# A minibinder for cytidine deaminase

The target was cytidine deaminase from Thermanaerovibrio.

Target sequence: MINLTEEELDRLWELALKARGRAYSGYSGFSVGAALLCDDRKVFLGCNVENSSYGLTQCAERSAICSMVAAGSSKPVAIAVRGPEDVDCSPCGACRQVLMEHNPDMLVLFQWGGQRVEVRCRELLPYGFELKERD

Starting minibinder sequence: SFMFLLMKAKNPQDVKDKLEAFYRRQYKDVTAERKGDGQISMTVDGRKYLVNYYLKKKDVWRLKVERIN

This is the structural model for those sequences.
């Protein structure tokens, strides 16, 4: 387990915001960015990539994981997820399962109740954080 | 098991008030009391939490929220 500094978390949070600006989200208008930090110190960005066929829409978190795997990195230690200002934005159930597959102990940073929340991936459900499914 | 919050607040009283509001979004019986020394004792629908907080930078506070029962 890698200890993360507050400065590293703040940087990851800002990188997720930058990634959000690149989202392909014209169908919903709901843009999400993600920044995924691995134990090798590499960072992988993701943003939601929507499709007119709903089952083909890809969330920001999953996009970042795909980039990590394609680059040959394998152990994520933190992910920051950013949506629109002042809107709750936490990983949905499908994205939670994707994150759990790779590291249940990774730190997840997200927007809830107007605050930045930081919890371990396995603890998202016990703390009652639910993301509404997008249309 | 614990959670962190990064919170914008003017002073320790504002930290307490915003922490209560954060939990009142989902829970009914939320009370918090400042204990001094950067600590808040909080009860949320019978669950008890110890919250340690500090000023990270101007108007930005970091809170560690731990359940203790």
């Amino acid at each position: 387990m890698i200890n993360l500094t507050e400065e590293e978390l703040d940087r990851l949070w800002e990188l997720a915001l930058k990634a959000r600006g690149r989202a392909y989200s014209g169908y919903s208008g709901f843009s999400v960015g993600a920044a995924l930090l691995c134990d090798d110190r590499k960072v992988f960005l993701g943003c939601n990539v929507e499709n007119s066929s709903y089952g083909l829409t890809q969330c920001a978190e999953r996009s970042a994981i795909c980039s990590m795997v394609a680059a040959g990195s394998s152990k994520p230690v933190a992910i920051a997820v950013r949506g629109p200002e002042d809107v709750d934005c936490s990983p949905c159930g499908a994205c939670r399962q994707v994150l759990m597959e790779h590291n249940p102990d990774m730190l997840v940073l997200f927007q809830w109740g107007g605050q930045r929340v930081e919890v371990r991936c396995r603890e998202l459900l016990p703390y009652g954080f639910e993301l509404k499914e997008r249309d | 098991s614990f959670m962190f919050l990064l919170m914008k607040a003017k002073n320790p009283q504002d930290v307490k008030d915003k922490l209560e509001a954060f939990y009142r979004r989902q829970y009914k019986d939320v009370t918090a009391e400042r204990k001094g020394d950067g600590q808040i004792s909080m009860t949320v629908d019978g669950r008890k939490y110890l919250v340690n907080y500090y000023l990270k930078k101007k108007d930005v506070w970091r809170l560690k929220v731990e359940r203790i029962n």

All structures and outcomes described here are predictions from a structural model, plausible but untested by experiment.

## The binder's first strand and helix

The first variant carried L6→D in the binder's first strand and was predicted to be neutral. Like the leucine, the aspartate paired its backbone with target R116 and lay against that residue. It added a salt bridge to R116 but sat near the target's acidic D10 and E118, so attraction and repulsion may have cancelled. The starting design remained the current lead.

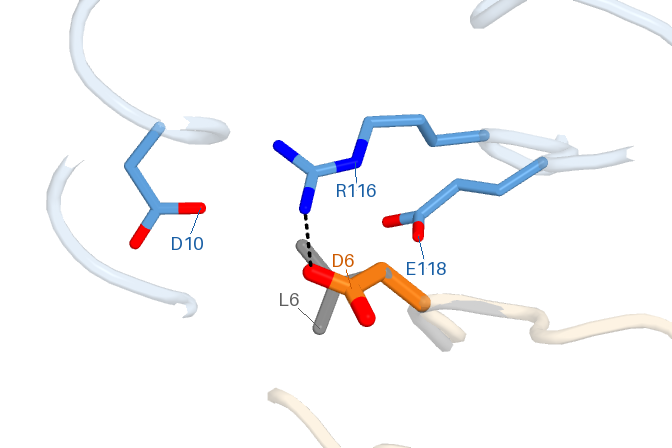
Binder edit L6→D near target D10, R116 and E118, with the old side chain gray, the new one orange and target residues blue. The close-ups each come from a single predicted structure, whose polar contacts are dashed; the description keeps to bonds found in a majority of the models.

The combination of L6→N with the helix edits R25→Y and Q26→M scored below the current lead and was dropped. The model could not place this variant reliably. Binder R25 had formed a salt bridge with target D88, which tyrosine cannot reproduce, whereas Q26 had only grazed target W112. No single edit could be blamed.

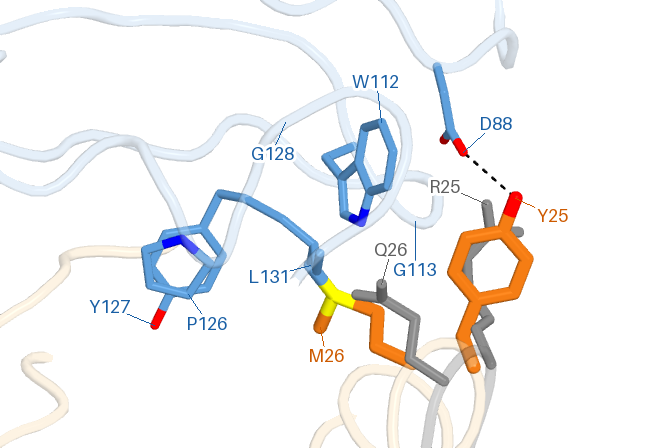
Binder edits R25→Y and Q26→M near target D88, W112, G113 and L131.

With S1→M, M3→F and R62→N, predicted affinity decreased sharply, and no dependable binding arrangement emerged. In the current lead, S1 hydrogen-bonded to target E123, M3 rested on target V117, V119 and F129, and R62, in the fifth strand, formed salt bridges with target E6 and E118. Removing that positive charge was one possible cause among several, and the edits were discarded.

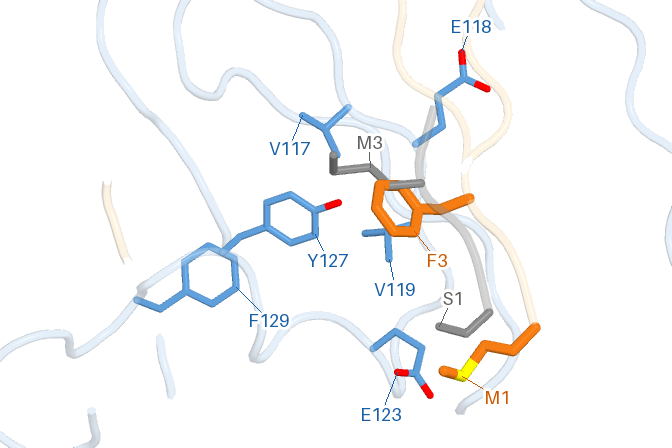
Binder edits M3→F and S1→M near target V117, V119, E123 and F129.

A variant with F4→Y, M7→I and F22→M was computed to be unfavorable and was set aside. The new strand residues kept their predecessors' contacts with target E118 and Q115. In the helix, however, F22 had spanned target W112, G113, Q115, V117 and F129, and methionine reached only W112 and Q115. The reduced coverage may have mattered, although it was not tested alone.

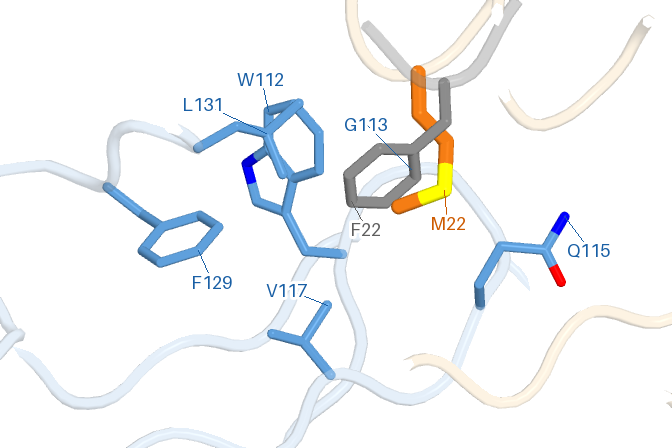
Binder edit F22→M near target W112, G113, Q115, V117 and F129.

Together, S1→D, L6→F and F22→L were predicted to weaken binding. D1 put a negative charge beside target E123, where serine had made a hydrogen bond, and L22 fell short of target V117 and F129. F6 kept the backbone pairing with target R116 but leaned on E118. The binder also shifted on the target, obscuring the individual effects, and the current lead was unchanged.

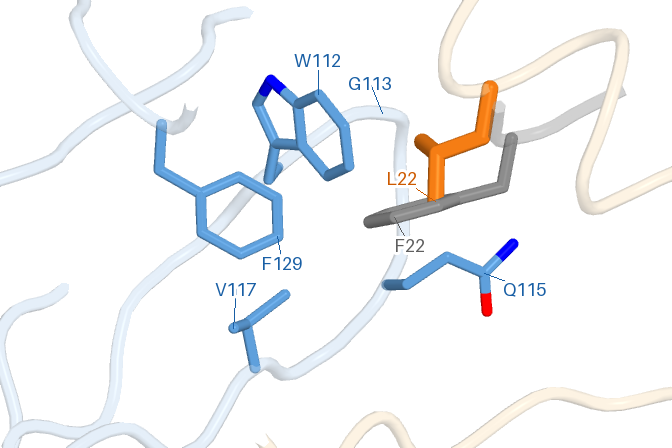
Binder edit F22→L near target W112, G113, Q115, V117 and F129.

## The face along target Q115 to V119

The adjacent edits M3→I, F4→L and L5→Q were predicted to be beneficial, and this variant became the current lead. The binder's strand slid by one residue: backbone pairing with target E118 passed from position 4 to I3, and pairing with target R116 passed from position 6 to Q5, which also gained a further hydrogen bond to that arginine.

Because side chains alternate between the faces of a strand, the slide changed their roles. Binder F2 now lay on target V117 and V119, while L4 and L6 lay against Q115. The new alignment may have matched side chains to their surroundings better, but the credit belonged to the edits as a group.

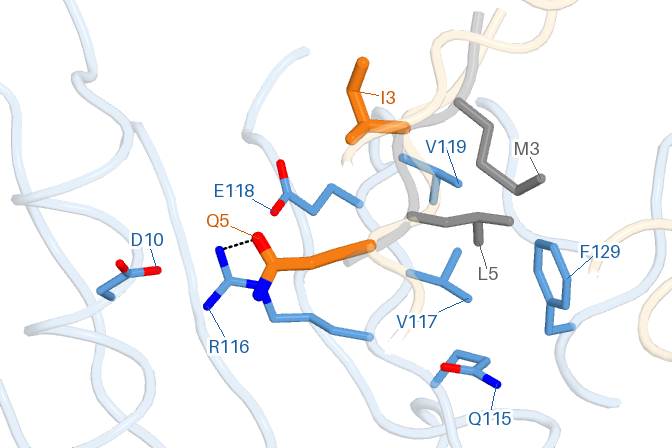
Binder edits M3→I and L5→Q near target R116, V117, E118 and V119.

Adding F2→I, L6→N and R25→Y gave a variant that scored far below the current lead and was rejected. Its position on the target was uncertain. The edits had altered separate regions at once: F2 on target V117, V119 and L131, L6 on target Q115, and R25 at target D88 and G113.

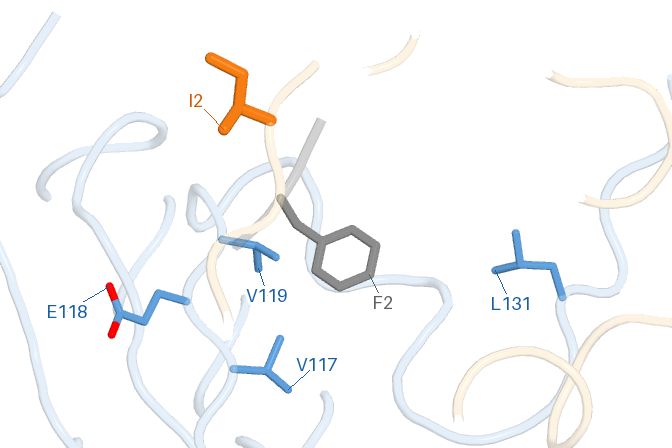
Binder edit F2→I near target V117, E118, V119 and L131.

The set L4→F, R25→Y and Q26→M was predicted to be strongly deleterious and was not kept. In the current lead, L4 contacted target Q115, R25 paired with D88, and Q26 hydrogen-bonded to the backbone of target F129. Methionine lacks glutamine's amide, but without a trustworthy model of the complex, its effect could not be separated from the others.

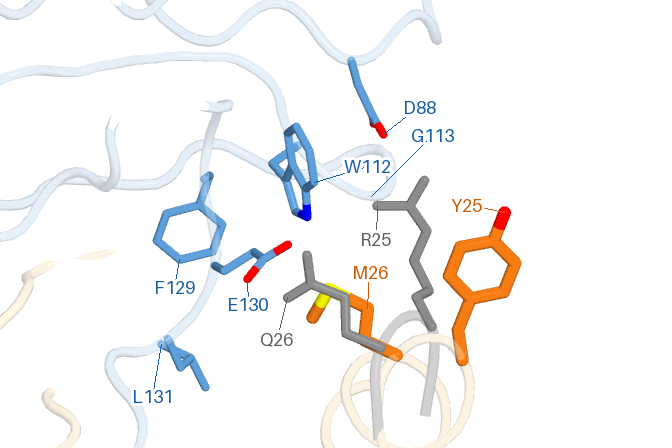
Binder edits Q26→M and R25→Y, laid onto the earlier design's pose, near target D88, W112, G113 and F129.

## Strand positions around target Q115

The single edit M7→H scored above the current lead and was carried forward. Both methionine and histidine made a backbone hydrogen bond to target Q115, so the contacts did not explain the gain.

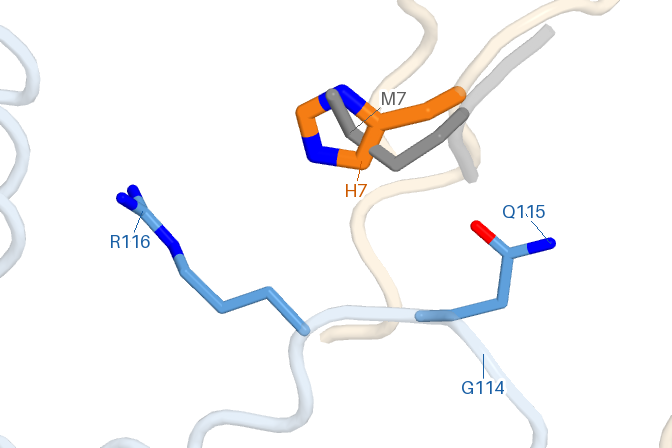
Binder edit M7→H near target G114, Q115 and R116.

On its own, L4→F was predicted to weaken binding greatly, and leucine stayed. L4 had fitted against target Q115, whereas the phenylalanine variant could not be positioned with confidence. A large, rigid ring may have been a poor fit here. The starting design had accommodated F4, but in the earlier alignment, where it faced target E118.

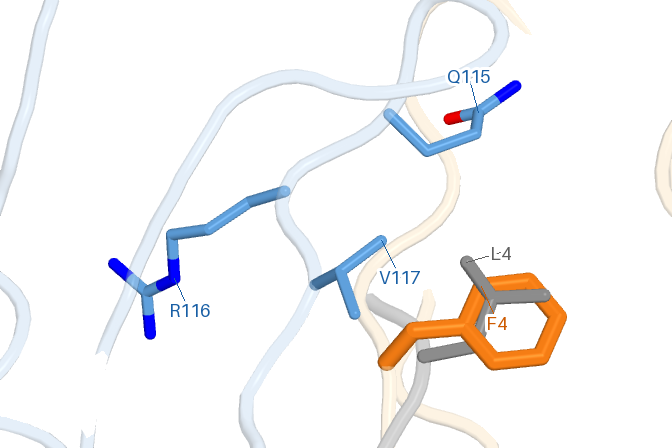
Binder edit L4→F near target Q115, R116 and V117.

Predicted affinity decreased steeply with L6→N alone, which left no convincing model of the complex and was discarded. Asparagine is close to leucine in size but polar, suggesting that nonpolar contact with target Q115 mattered. The earlier tolerance of aspartate did not contradict this, since position 6 had then faced target R116.

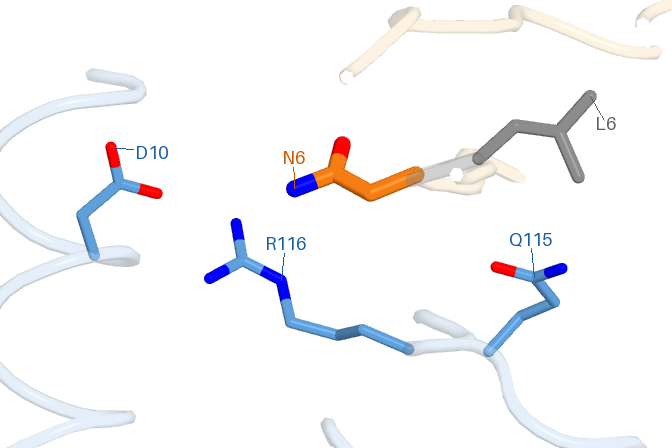
Binder edit L6→N near target D10, Q115 and R116.

H7→Y was computed to be favorable, and the variant took over as the current lead. Tyrosine kept the backbone hydrogen bond to target Q115, settled against Q115 and R116, and added a hydrogen bond to target W13. Its longer reach probably let the ring cover more surface while the hydroxyl found a partner. Elsewhere, binder Y49 came into contact with target K132.

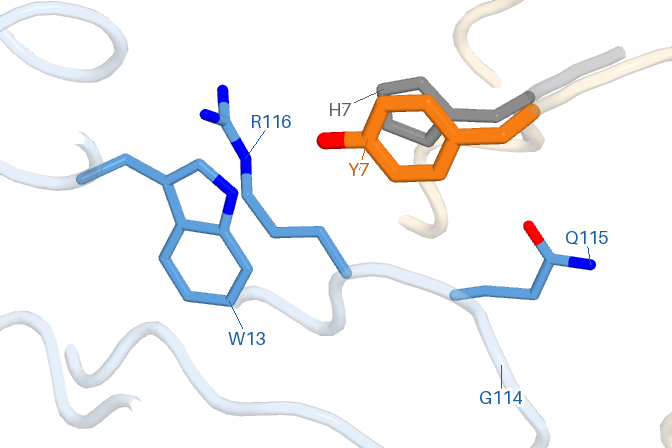
Binder edit H7→Y near target W13, G114, Q115 and R116.

With Y7 in place, L6→N was tried again and scored far below the current lead. The variant had no reliable placement, and L6 was retained. The neighboring tyrosine apparently could not make up for the loss of leucine against target Q115.

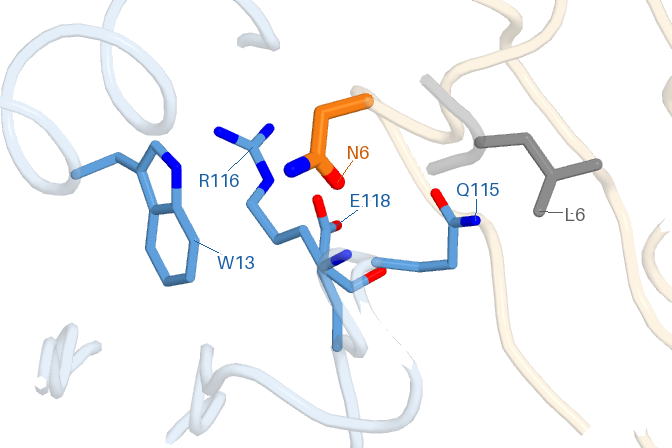
Binder edit L6→N, laid onto the earlier design's pose, near target W13, Q115, R116 and E118.

L4→F, also repeated in this background, was predicted to be strongly deleterious and was rejected. This time the complex could be modelled: the ring contacted target V117 instead of Q115, and binder F2 gained contact with target L131. These new hydrophobic contacts did not compensate, which suggested that leucine's shape suited the space beside Q115 better.

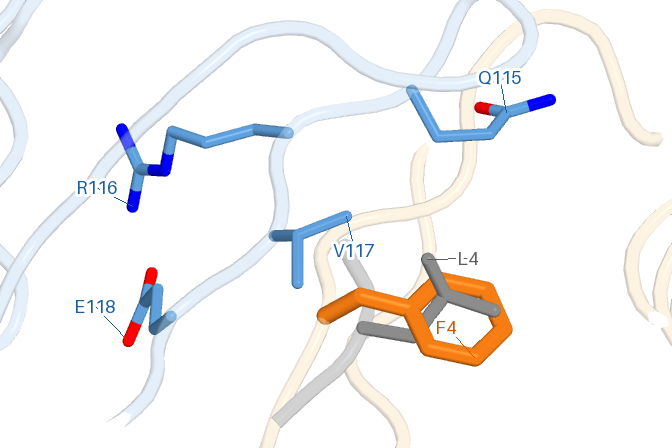
Binder edit L4→F near target Q115, R116, V117 and E118.

## The helix and the strand's hydrophobic face

The variant combining F22→L, R25→L and K56→P was computed to be highly unfavorable and was dropped. L22 lost contact with target L131, and L25 gave up the salt bridge to target D88, only brushing G113. Proline, which fits poorly in most strands, removed the fourth strand's salt bridge from K56 to target D10, although binder K57 took up that pairing. Binder D45 and R47 also lost target K132. Any of these changes could have contributed.

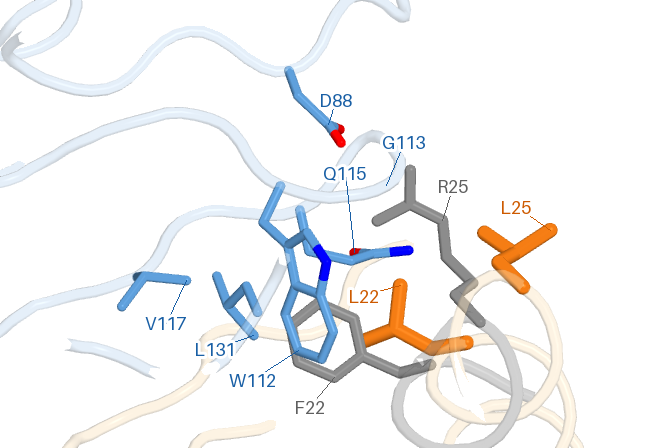
Binder edits F22→L and R25→L near target D88, W112, G113 and L131.

Tested alone, R25→Y was predicted to weaken binding, so arginine remained. Tyrosine hydrogen-bonded to target D88 and lay against D88, W112 and G113, but the salt bridge was gone. Binder Y7 also lost its hydrogen bond to target W13, and Q26 lost its contacts with target W112 and L131. The ring's added surface seemed not to repay the loss of charge pairing and the disturbance to other contacts.

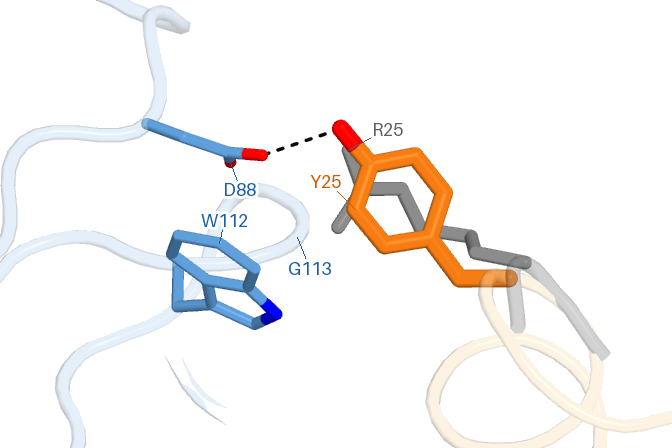
Binder edit R25→Y near target D88, W112 and G113.

L4→Q scored below the current lead and was not adopted. Glutamine left target Q115 and made only marginal contact with R116, while binder F2 lost target V117 and binder F22 exchanged target L131 for F129. Taken with the phenylalanine results, this suggested that position 4 needed both nonpolar character and moderate size.

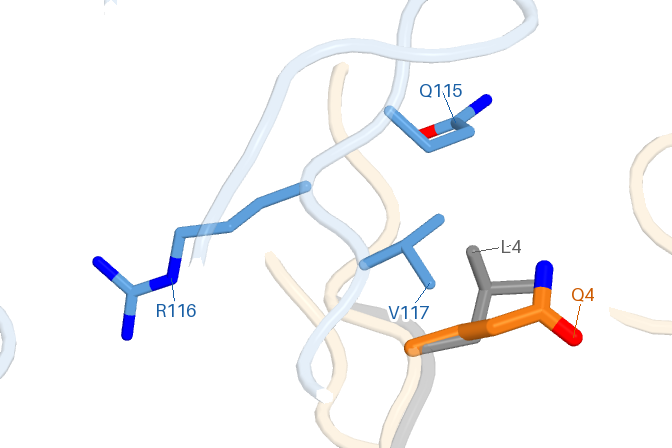
Binder edit L4→Q near target Q115, R116 and V117.

F2→I left predicted affinity essentially unchanged, and the current lead kept its phenylalanine. F2 had covered target V117, V119 and F129. Isoleucine covered V119 and L131 instead, while binder L4 moved from target Q115 to V117. This hydrophobic patch appeared able to accept either side chain through small rearrangements.

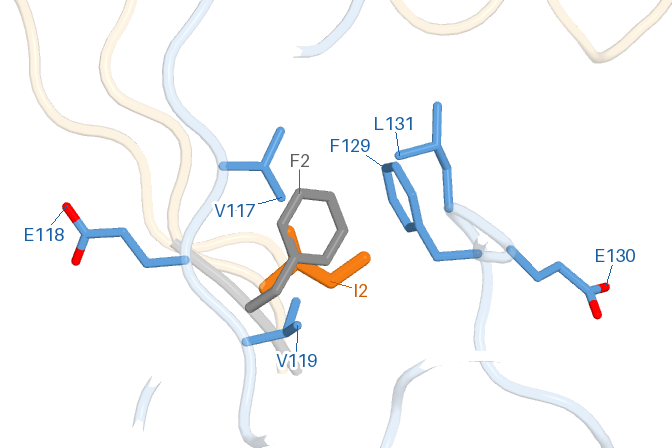
Binder edit F2→I near target V117, V119, F129 and L131.

## The complete interface

The best design overall carried M3→I, F4→L, L5→Q and M7→Y, the last reached by way of histidine. It scored far above the starting design, and its interface was predicted with confidence.

Final minibinder sequence: SFILQLYKAKNPQDVKDKLEAFYRRQYKDVTAERKGDGQISMTVDGRKYLVNYYLKKKDVWRLKVERIN

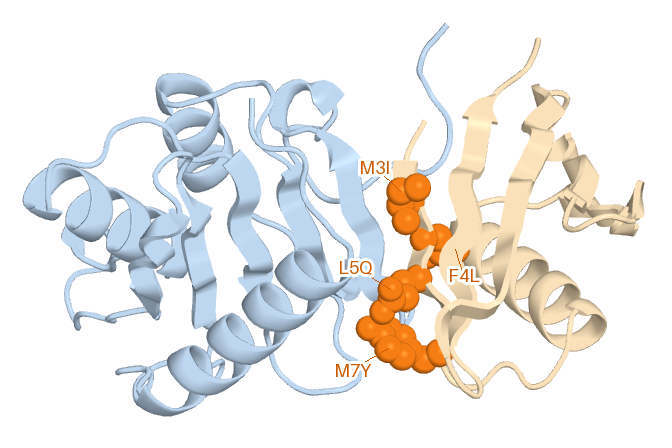
The whole final complex, with the target pale blue, the binder pale orange and side chains that differ from the start shown as orange spheres.

The predictions favored a binder strand paired with the target's backbone, I3 opposite E118 and Q5 opposite R116. In that alignment, they favored a hydrophobic residue at binder position 2, either phenylalanine or isoleucine, over target V119, and leucines at positions 4 and 6 against target Q115. At position 7, tyrosine was preferred, with a ring to lie on target Q115 and R116 and a hydroxyl within reach of W13.

In the binder's helix, the predictions favored arginine at position 25, opposite target D88. They were also consistent with keeping the broad ring of F22 over target W112, and the positive charges of K56 and R62 facing target D10, E6 and E118, although these were changed only alongside other residues. Binder Y23, Y27, D45, R47, Y49 and R67 contacted the target's tail from L131 to D135, but their importance was not tested.

In this alignment, the edits to avoid, according to the predictions, were phenylalanine or glutamine at position 4, asparagine at position 6, and tyrosine in place of the charged R25.